# Fitting a minibinder to the heme-binding domain of nitrate reductase

The surface this binder covered was a patch of short helices and loops, with aromatic side chains bordered by serines and acidic residues. It belongs to the cytochrome b5 heme-binding domain of Aspergillus niger nitrate reductase [NADPH]. Every structure and binding outcome here was computed, and none was measured.

The target: NRIIDLQEFKKNSSDEKPWFIVNGEVYDGTAFLEGHPGGAQSIISSAGIDVSEEFLAIHTQTAKAMMPDYHIGTMD

The starting minibinder, 81 residues long: MSKKEKRIIKKIRKLIDVLLKKYSKELNEAFDEEDEEELERLREKLAYRIMFMLYLDGDEPEFEDVLELVKEGVKEAKERR

Backbone model:
């Protein structure tokens, strides 16, 4: 498991490499860019963002089961 | 309206509540300054954030439907001030 500091996280907040945070864990959203052509702007809009509160609000087993596949590391 | 559509709308409304609180400072500043360009930017930003959360759940709502619900929520937030 990699530890990611804030500088590295912000460096990867781009349209081509949209990382995001859920509950202190960092995820790579790049795969969502290809899988959702009409949704690329939504993924890019979340790049470099902590979306923990949003994720918790709509509590879903499907999303929780899917997230390990995109996990990169843990925020420092 | 289908059972699935009702569930998606319920998720959207929950997300709107979270995001209105999260961005309350920016929204209140835009309300006070009557900055319609900033309000439009914030409404679209919130709508895109909601779209992403729904994609993670495997939902694919129409952006314009989400944006309309966001606009309603922002209007209600202004009225409650």
């Amino acid at each position: 498991n990699r530890i990611i500091d804030l500088q590295e996280f912000k460096k990867n907040s781009s349209d081509e490499k949209p990382w995001f945070i859920v509950n202190g864990e960092v995820y790579d959203g790049t795969a969502f860019l290809e899988g959702h052509p009409g949704g690329a702007q939504s993924i890019i809009s979340s790049a470099g963002i902590d979306v923990s509160e949003e994720f918790l609000a709509i509590h879903t087993q499907t999303a929780k089961a899917m997230m390990p596949d995109y996990h990169i590391g843990t925020m420092d | 309206m289908s059972k699935k559509e009702k569930r998606i709308i319920k998720k959207i409304r929950k997300l709107i509540d979270v995001l209105l609180k999260k961005y309350s400072k920016e929204l209140n500043e835009a309300f006070d300054e009557e900055d319609e360009e900033e309000l439009e930017r914030l409404r679209e930003k919130l709508a895109y954030r909601i779209m992403f959360m729904l994609y993670l759940d495997g939902d694919e709502p129409e952006f314009e439907d989400v944006l309309e619900l966001v606009k309603e929520g922002v209007k209600e937030a202004k009225e409650r001030r």

The binder's first helix lay along target residues E53 to I58, while its second crossed target S42 and S46 and reached toward F20, F32 and F55. A script chose swaps in the binder, and each candidate was compared with the template, the best design so far.

## 1. K22G/R49K

Binder K22, in the first helix, and R49, in the second, both formed salt bridges with target E54. K22 also hydrogen-bonded to the target's D50 backbone, and R49 lay against S45, S46 and I49.

Here the swaps lowered predicted binding, and the template stayed. No reliable pose emerged. Glycine cannot form a salt bridge and lysine offers fewer hydrogen-bond donors than arginine, so either could have mattered.

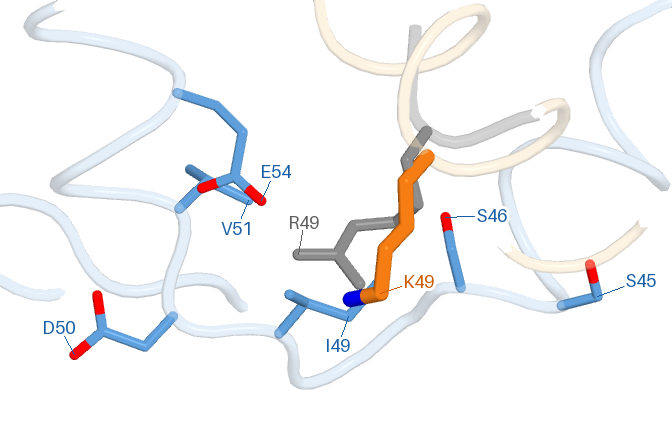
R49K near target S45, S46 and E54, with the old side chain gray, the new one orange and target residues blue. The close-ups each come from a single predicted structure, whose polar contacts are dashed; the text follows the consensus of the predictions, so the two can differ.

## 2. K22Q/F52M

Binder K22 paired with target E54, while F52, in the second helix, nestled among target F20, S42, I43 and S46.

Carrying these swaps, the binder was predicted to be weaker than the template, and they were dropped. Its placement was uncertain, perhaps because it had lost both a charge and a rigid ring.

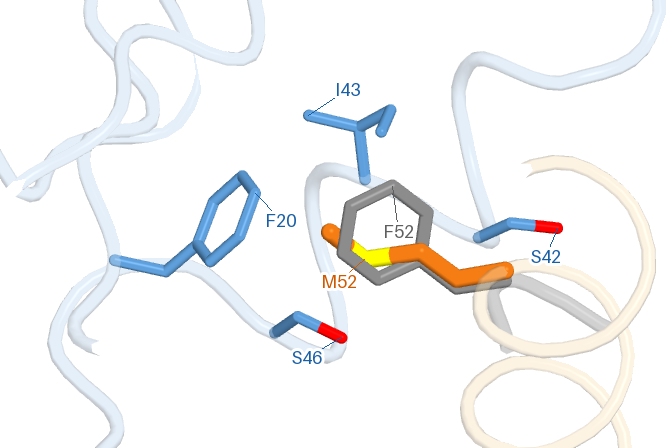
F52M among target F20, S42, I43 and S46.

## 3. F31L/E60Q

Binder F31, in the first helix, had no lasting target contact, and the loop residue E60 only grazed target H36.

The predicted outcome was a gain of affinity, making this the new template. L31 stayed off the interface, but Q60 rested against target H36 and hydrogen-bonded to it. Binder R49 also gained a hydrogen bond to the target's S45 backbone. The neutral amide may have suited the histidine, though neither swap was tested alone.

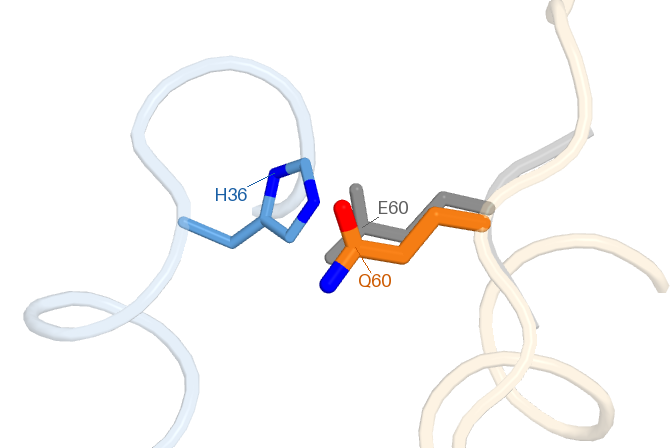
E60Q beside target H36.

## 4. Y23F/F52V

Binder Y23, in the first helix, brushed target I49, and F52 sat against target F20, F32, S42, I43 and S46.

When these swaps were introduced, the modelled complex was much weaker, so neither was kept. No dependable pose was found. Valine was probably too short to fill the ring's space, although the lost tyrosine hydroxyl may also have counted.

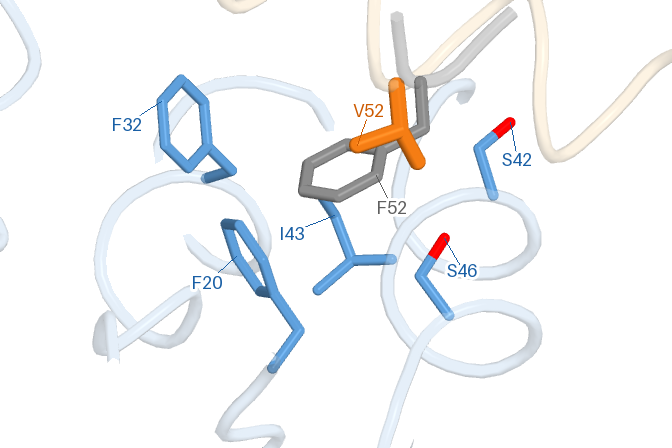
F52V with target F20, F32, S42, I43 and S46.

## 5. K14E/F52Q

Binder K14, in the first helix, hydrogen-bonded to the backbone of target A57. F52 occupied its pocket by target F20 and F32.

For this variant, predicted affinity fell sharply, and the template stood. E14 only skimmed target A57 and I58. Q52 hydrogen-bonded to target S46 and still met S42 and I43, but lost both phenylalanines, probably a poor exchange.

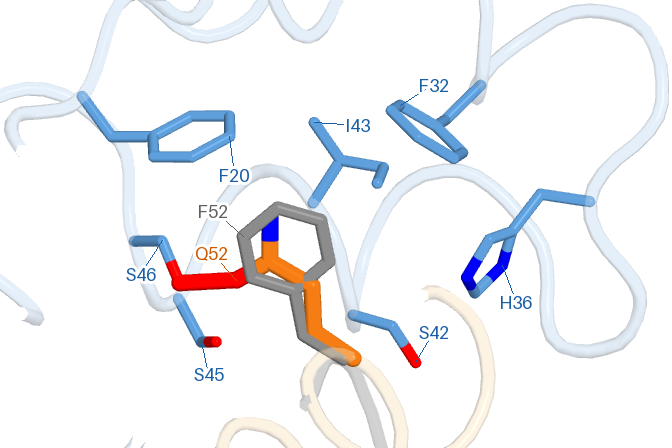
F52Q with target F20, F32, S42, I43 and S46.

## 6. K14I/R43K

Binder K14 reached the backbone of target A57, whereas R43, in the second helix, had no consistent partner on the target.

Here the pair raised predicted binding and became the template. I14 settled against target A57 and I58, K43 stayed clear, and binder D57 gained a hydrogen bond to the target's T60 backbone. Matching nonpolar side chains at position 14 is a plausible reason, though the swaps came together.

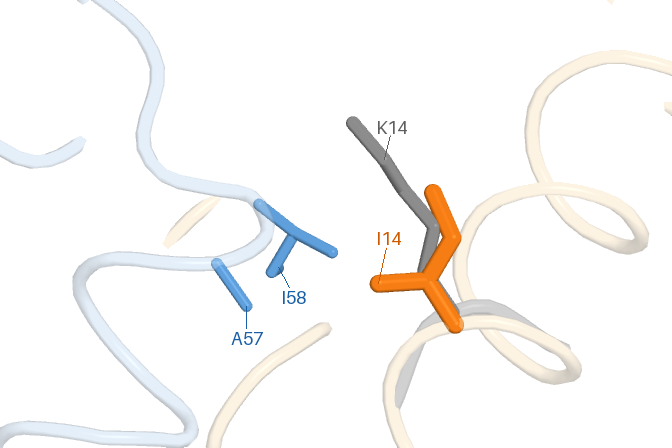
K14I beside target A57 and I58.

## 7. Y48F/D57A

In the second helix, binder Y48 leaned on target Q41 and S42, while D57 touched target I58 and hydrogen-bonded to T60.

Carrying both swaps, the binder was expected to bind about as well as the template, which was retained. F48 kept the same partners, and A57 gave up the hydrogen bonds, while binder Y55 and Q60 picked up target P37. Either the hydroxyl and carboxylate contributed little, or the new contacts compensated.

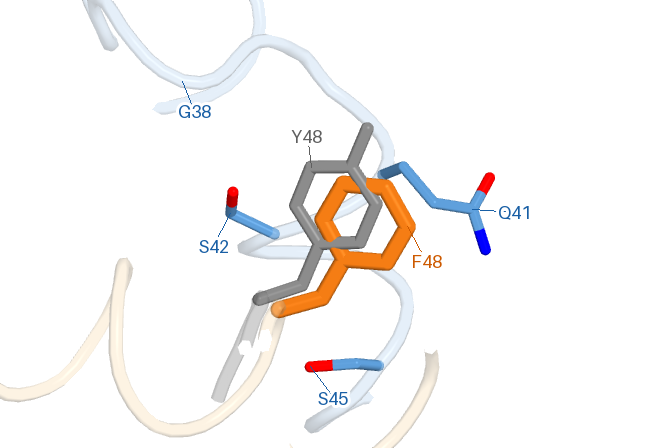
Y48F near target Q41 and S42.

## 8. M53F/L56I

Both positions lay in the second helix. Binder M53 touched target V51, E54 and F55, and L56 touched target F32, F55 and M67.

The prediction was a large loss of affinity, and the candidate was discarded. The binder could not be placed with confidence. Both swaps preserved hydrophobicity, so shape was the likelier problem: phenylalanine is bulkier than methionine, and isoleucine branches closer to the backbone than leucine.

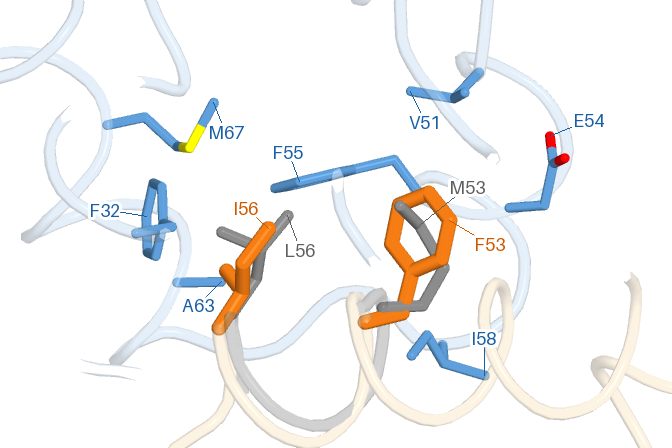
L56I and M53F near target F32, V51, E54, F55 and M67.

## 9. L56F

Binder L56 sat in the nonpolar cluster of target F32, F55 and M67.

When L56F was introduced, the modelled complex was tighter, and it became the template. F56 kept those neighbours and also reached target F20 and H59. Binder M53 gained a backbone hydrogen bond to target H59, while D57 lost its hold on T60. This swap came alone, and the ring probably filled aromatic-lined space that leucine had left open.

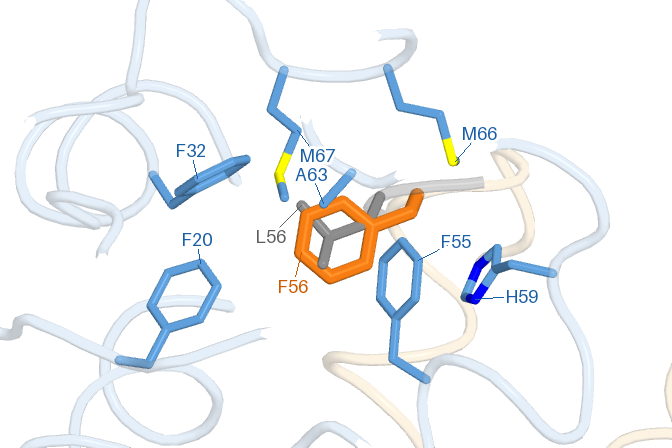
L56F among target F20, F32, F55, H59 and M67.

## 10. R13E

Binder R13, in the first helix, made no persistent contact with the target.

For the R13E variant, predicted affinity stayed about level, and the template was unchanged. E13 found no partner either, which likely explains why reversing the charge mattered so little.

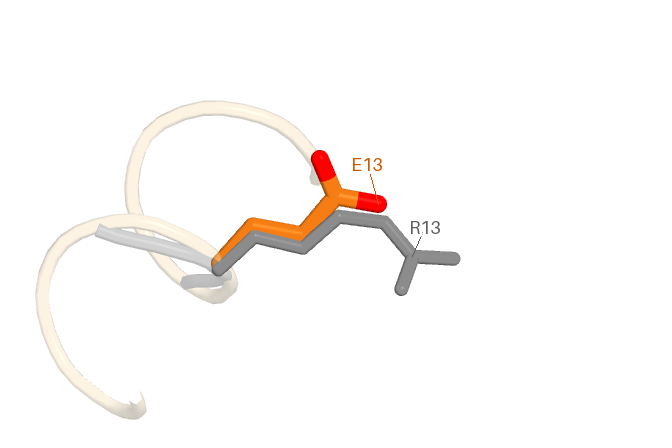
R13E, with no target residue close enough to be drawn.

## 11. F52N

Binder F52 lay against target F20, S42, I43 and S46.

Here F52N lowered predicted binding steeply and was not kept. N52 hydrogen-bonded to target H36 and S46 but no longer reached F20, and binder R49 lost its hydrogen bond to S46. With no accompanying swap, this was the clearest sign that polar contacts could not replace the ring's packing.

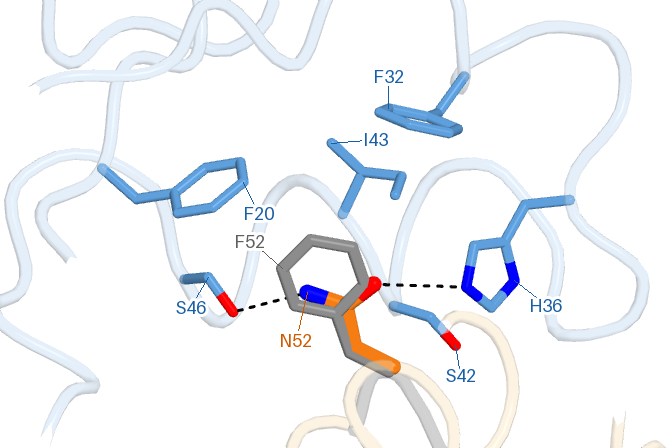
F52N with target F20, H36, S42, I43 and S46.

## 12. Y48R/E62D

Binder Y48 rested on target Q41 and S42, and the loop residue E62 had no regular target contact.

Carrying this pair, the binder was predicted to be weaker, so the template remained. R48 met the same residues and D62 stayed away, but binder R49 lost its hydrogen bond to the target's S45 backbone. A ring may suit position 48 better, since phenylalanine had been tolerated there.

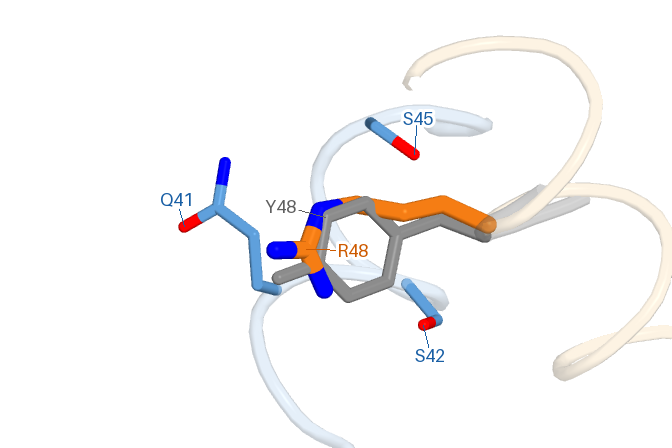
Y48R near target Q41, S42 and S45.

## 13. K45M/E62S

Binder K45, in the second helix, only brushed target S45, and E62 lay off the interface.

The predicted outcome was essentially unchanged affinity, and neither swap was adopted. M45 remained marginal and S62 found no partner, although binder R49 added a contact with target V51. Both positions were probably too peripheral to matter much.

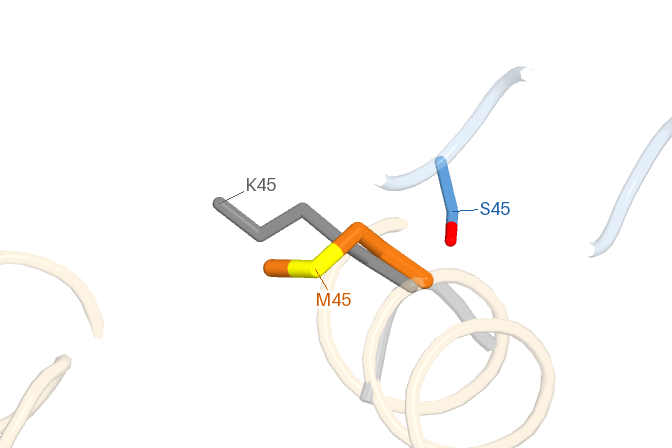
K45M beside target S45.

## 14. L15I/Y55D

Binder L15, in the first helix, touched target E54 and I58. Y55, in the second, lay against target F32 and H36.

When these swaps were introduced, the modelled complex was far weaker, and both were dropped. I15 retained only target I58, while D55 hydrogen-bonded to target H36 but lost F32. Binder K22 also lost a salt bridge to target E53. Thinner packing on both helices probably outweighed the new bond.

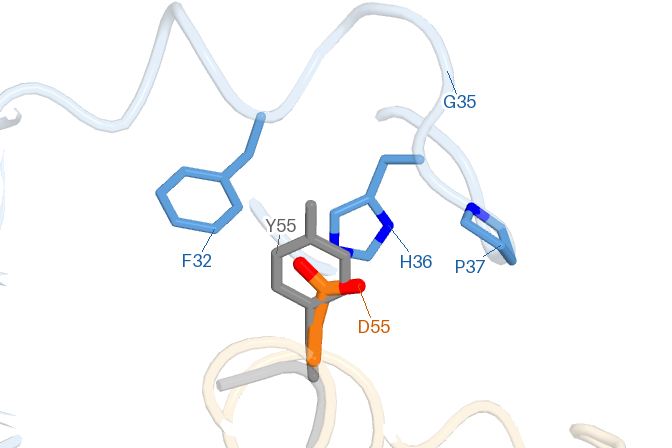
Y55D near target F32, H36 and P37.

## 15. L15Y/F56Q

Binder L15 met target E54 and I58, and F56 sat among target F20, F32, F55, H59 and M67.

For this variant, computed affinity fell a long way, leaving the template in place. No convincing pose was obtained. Glutamine likely suited the nonpolar cluster poorly, and tyrosine may have crowded position 15.

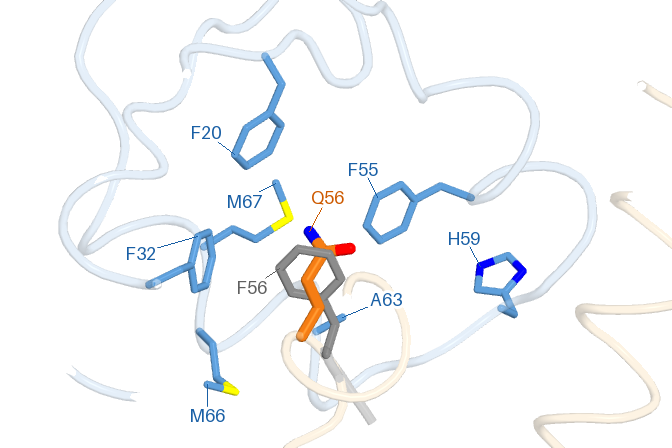
F56Q among target F20, F32, F55, H59 and M67.

## 16. L15Q/R49H

Binder L15 and R49 both touched target E54, the arginine through a salt bridge. R49 also hydrogen-bonded to target S46 and the S45 backbone.

Here the swaps greatly lowered predicted binding and were set aside. Q15 kept leucine's neighbours and hydrogen-bonded to the target's E54 backbone. H49 hydrogen-bonded to target S46 and E54, but the salt bridge vanished, as did the one from binder K22 to target E53. A shorter, mostly neutral histidine may have been a poor partner for this acidic edge.

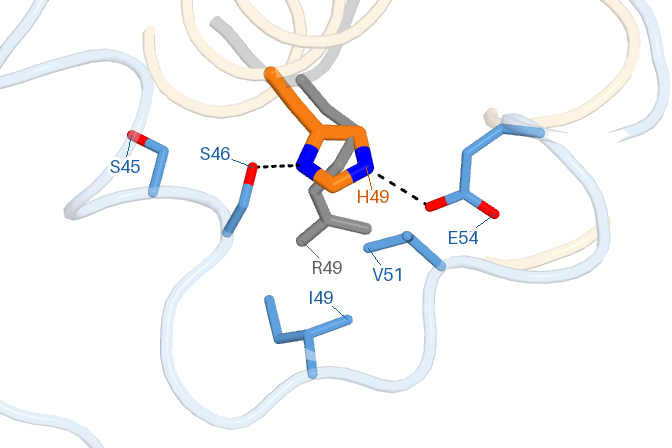
R49H near target S45, S46, V51 and E54.

## 17. M53E/D57M

Binder M53 lay against target V51, E54 and F55, with its backbone bonded to H59. Binder D57 now only skimmed target I58, H59 and M66.

Carrying these swaps, the binder was expected to be much weaker, and the template held. Its pose was unresolved. A carboxylate among nonpolar residues and beside target E54 seemed the likelier cause, since position 57 had tolerated alanine.

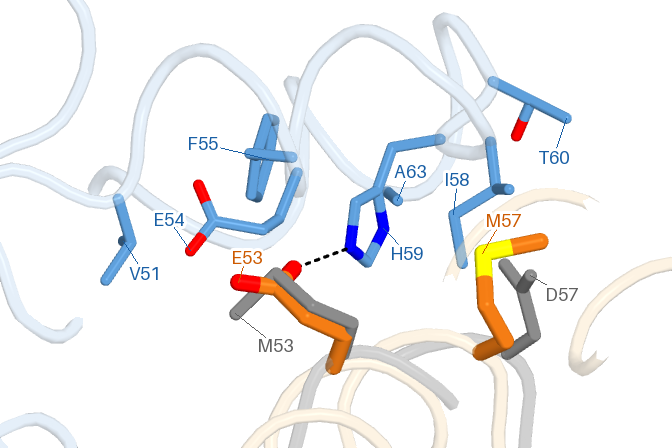
M53E and D57M near target V51, E54, F55, I58 and H59.

## 18. L19A/F52Y

Binder L19, in the first helix, touched target E54, and F52 filled the space by target F20 and I43.

The prediction was a severe loss of affinity, so the pair was discarded. No trustworthy pose resulted. Tyrosine's hydroxyl may not have fitted the pocket, or alanine may have left a gap.

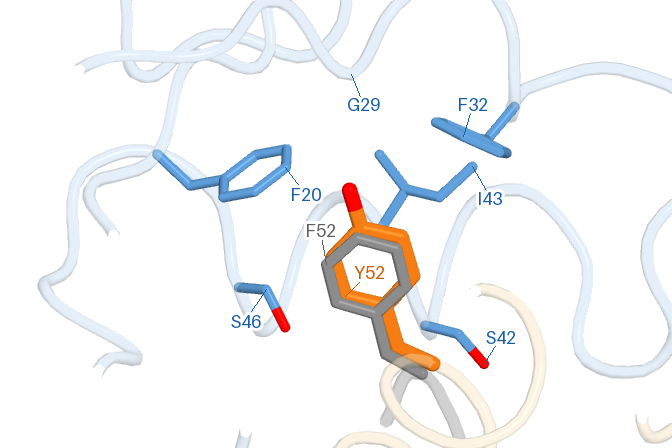
F52Y with target F20, F32, S42, I43 and S46.

## 19. I14K/R49K

Binder I14 rested on target A57 and I58, while R49 linked target S45, S46 and E54.

When both lysines were introduced, the modelled complex was much weaker, and they were not kept. The binder's position was again uncertain. Earlier templates had docked with K14, so suspicion fell on lysine at 49, though that swap was never tested alone.

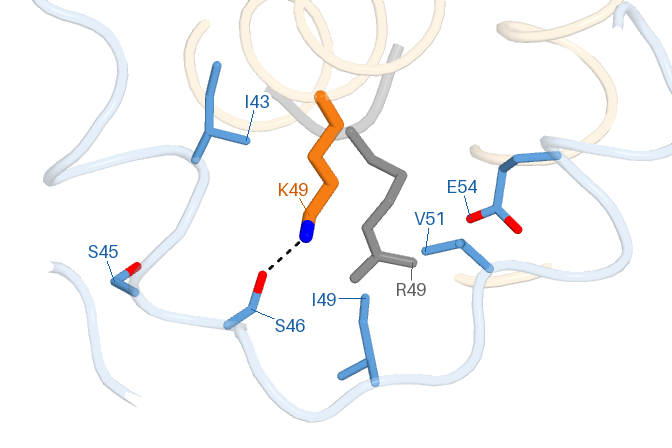
R49K near target S45, S46 and E54.

## What this target wants from a binder

The best design was candidate 9, which carried K14I/F31L/R43K/L56F/E60Q. It had a confidently modelled interface and was predicted to bind far better than the start.

Its sequence: MSKKEKRIIKKIRILIDVLLKKYSKELNEALDEEDEEELERLKEKLAYRIMFMLYFDGDQPEFEDVLELVKEGVKEAKERR

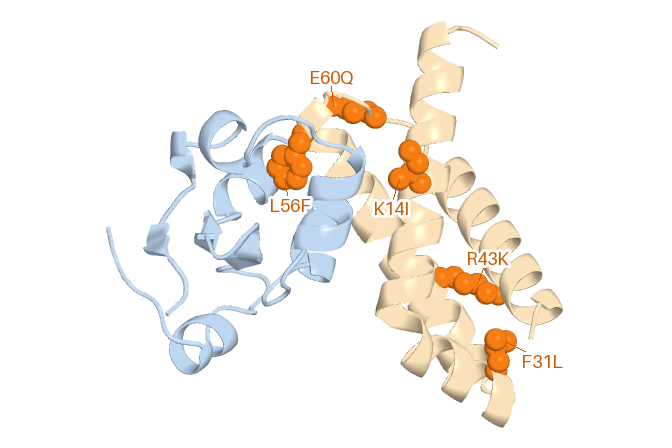
The final complex, with the target pale blue, the binder pale orange and side chains that differ from the start as orange spheres.

The predictions favor an aromatic centre on the binder's second helix, with phenylalanine at 52 against target F20 and I43, and another at 56 among target F20, F32, F55, H59 and M67. These positions have the firmest evidence, because each was changed alone.

Paired swaps support the rest more tentatively. Around that centre, the models favor a ring at binder position 48, methionine at 53 and tyrosine at 55. On the first helix, they favor nonpolar I14, L15 and L19 along the target's E54 to I58 stretch. The target's acidic E53 and E54 appear to want positive partners, supplied by binder K22 and R49, with the arginine also bonding to target S45 and S46. Glutamine at binder position 60 arrived with a predicted gain, but its bond to target H36 was not among the final design's main contacts.

Binder positions 13, 45 and 57 looked forgiving. The predictions argue against removing the positive charges, reshaping the methionine at 53, or trading the central rings for smaller polar side chains, even ones that add hydrogen bonds.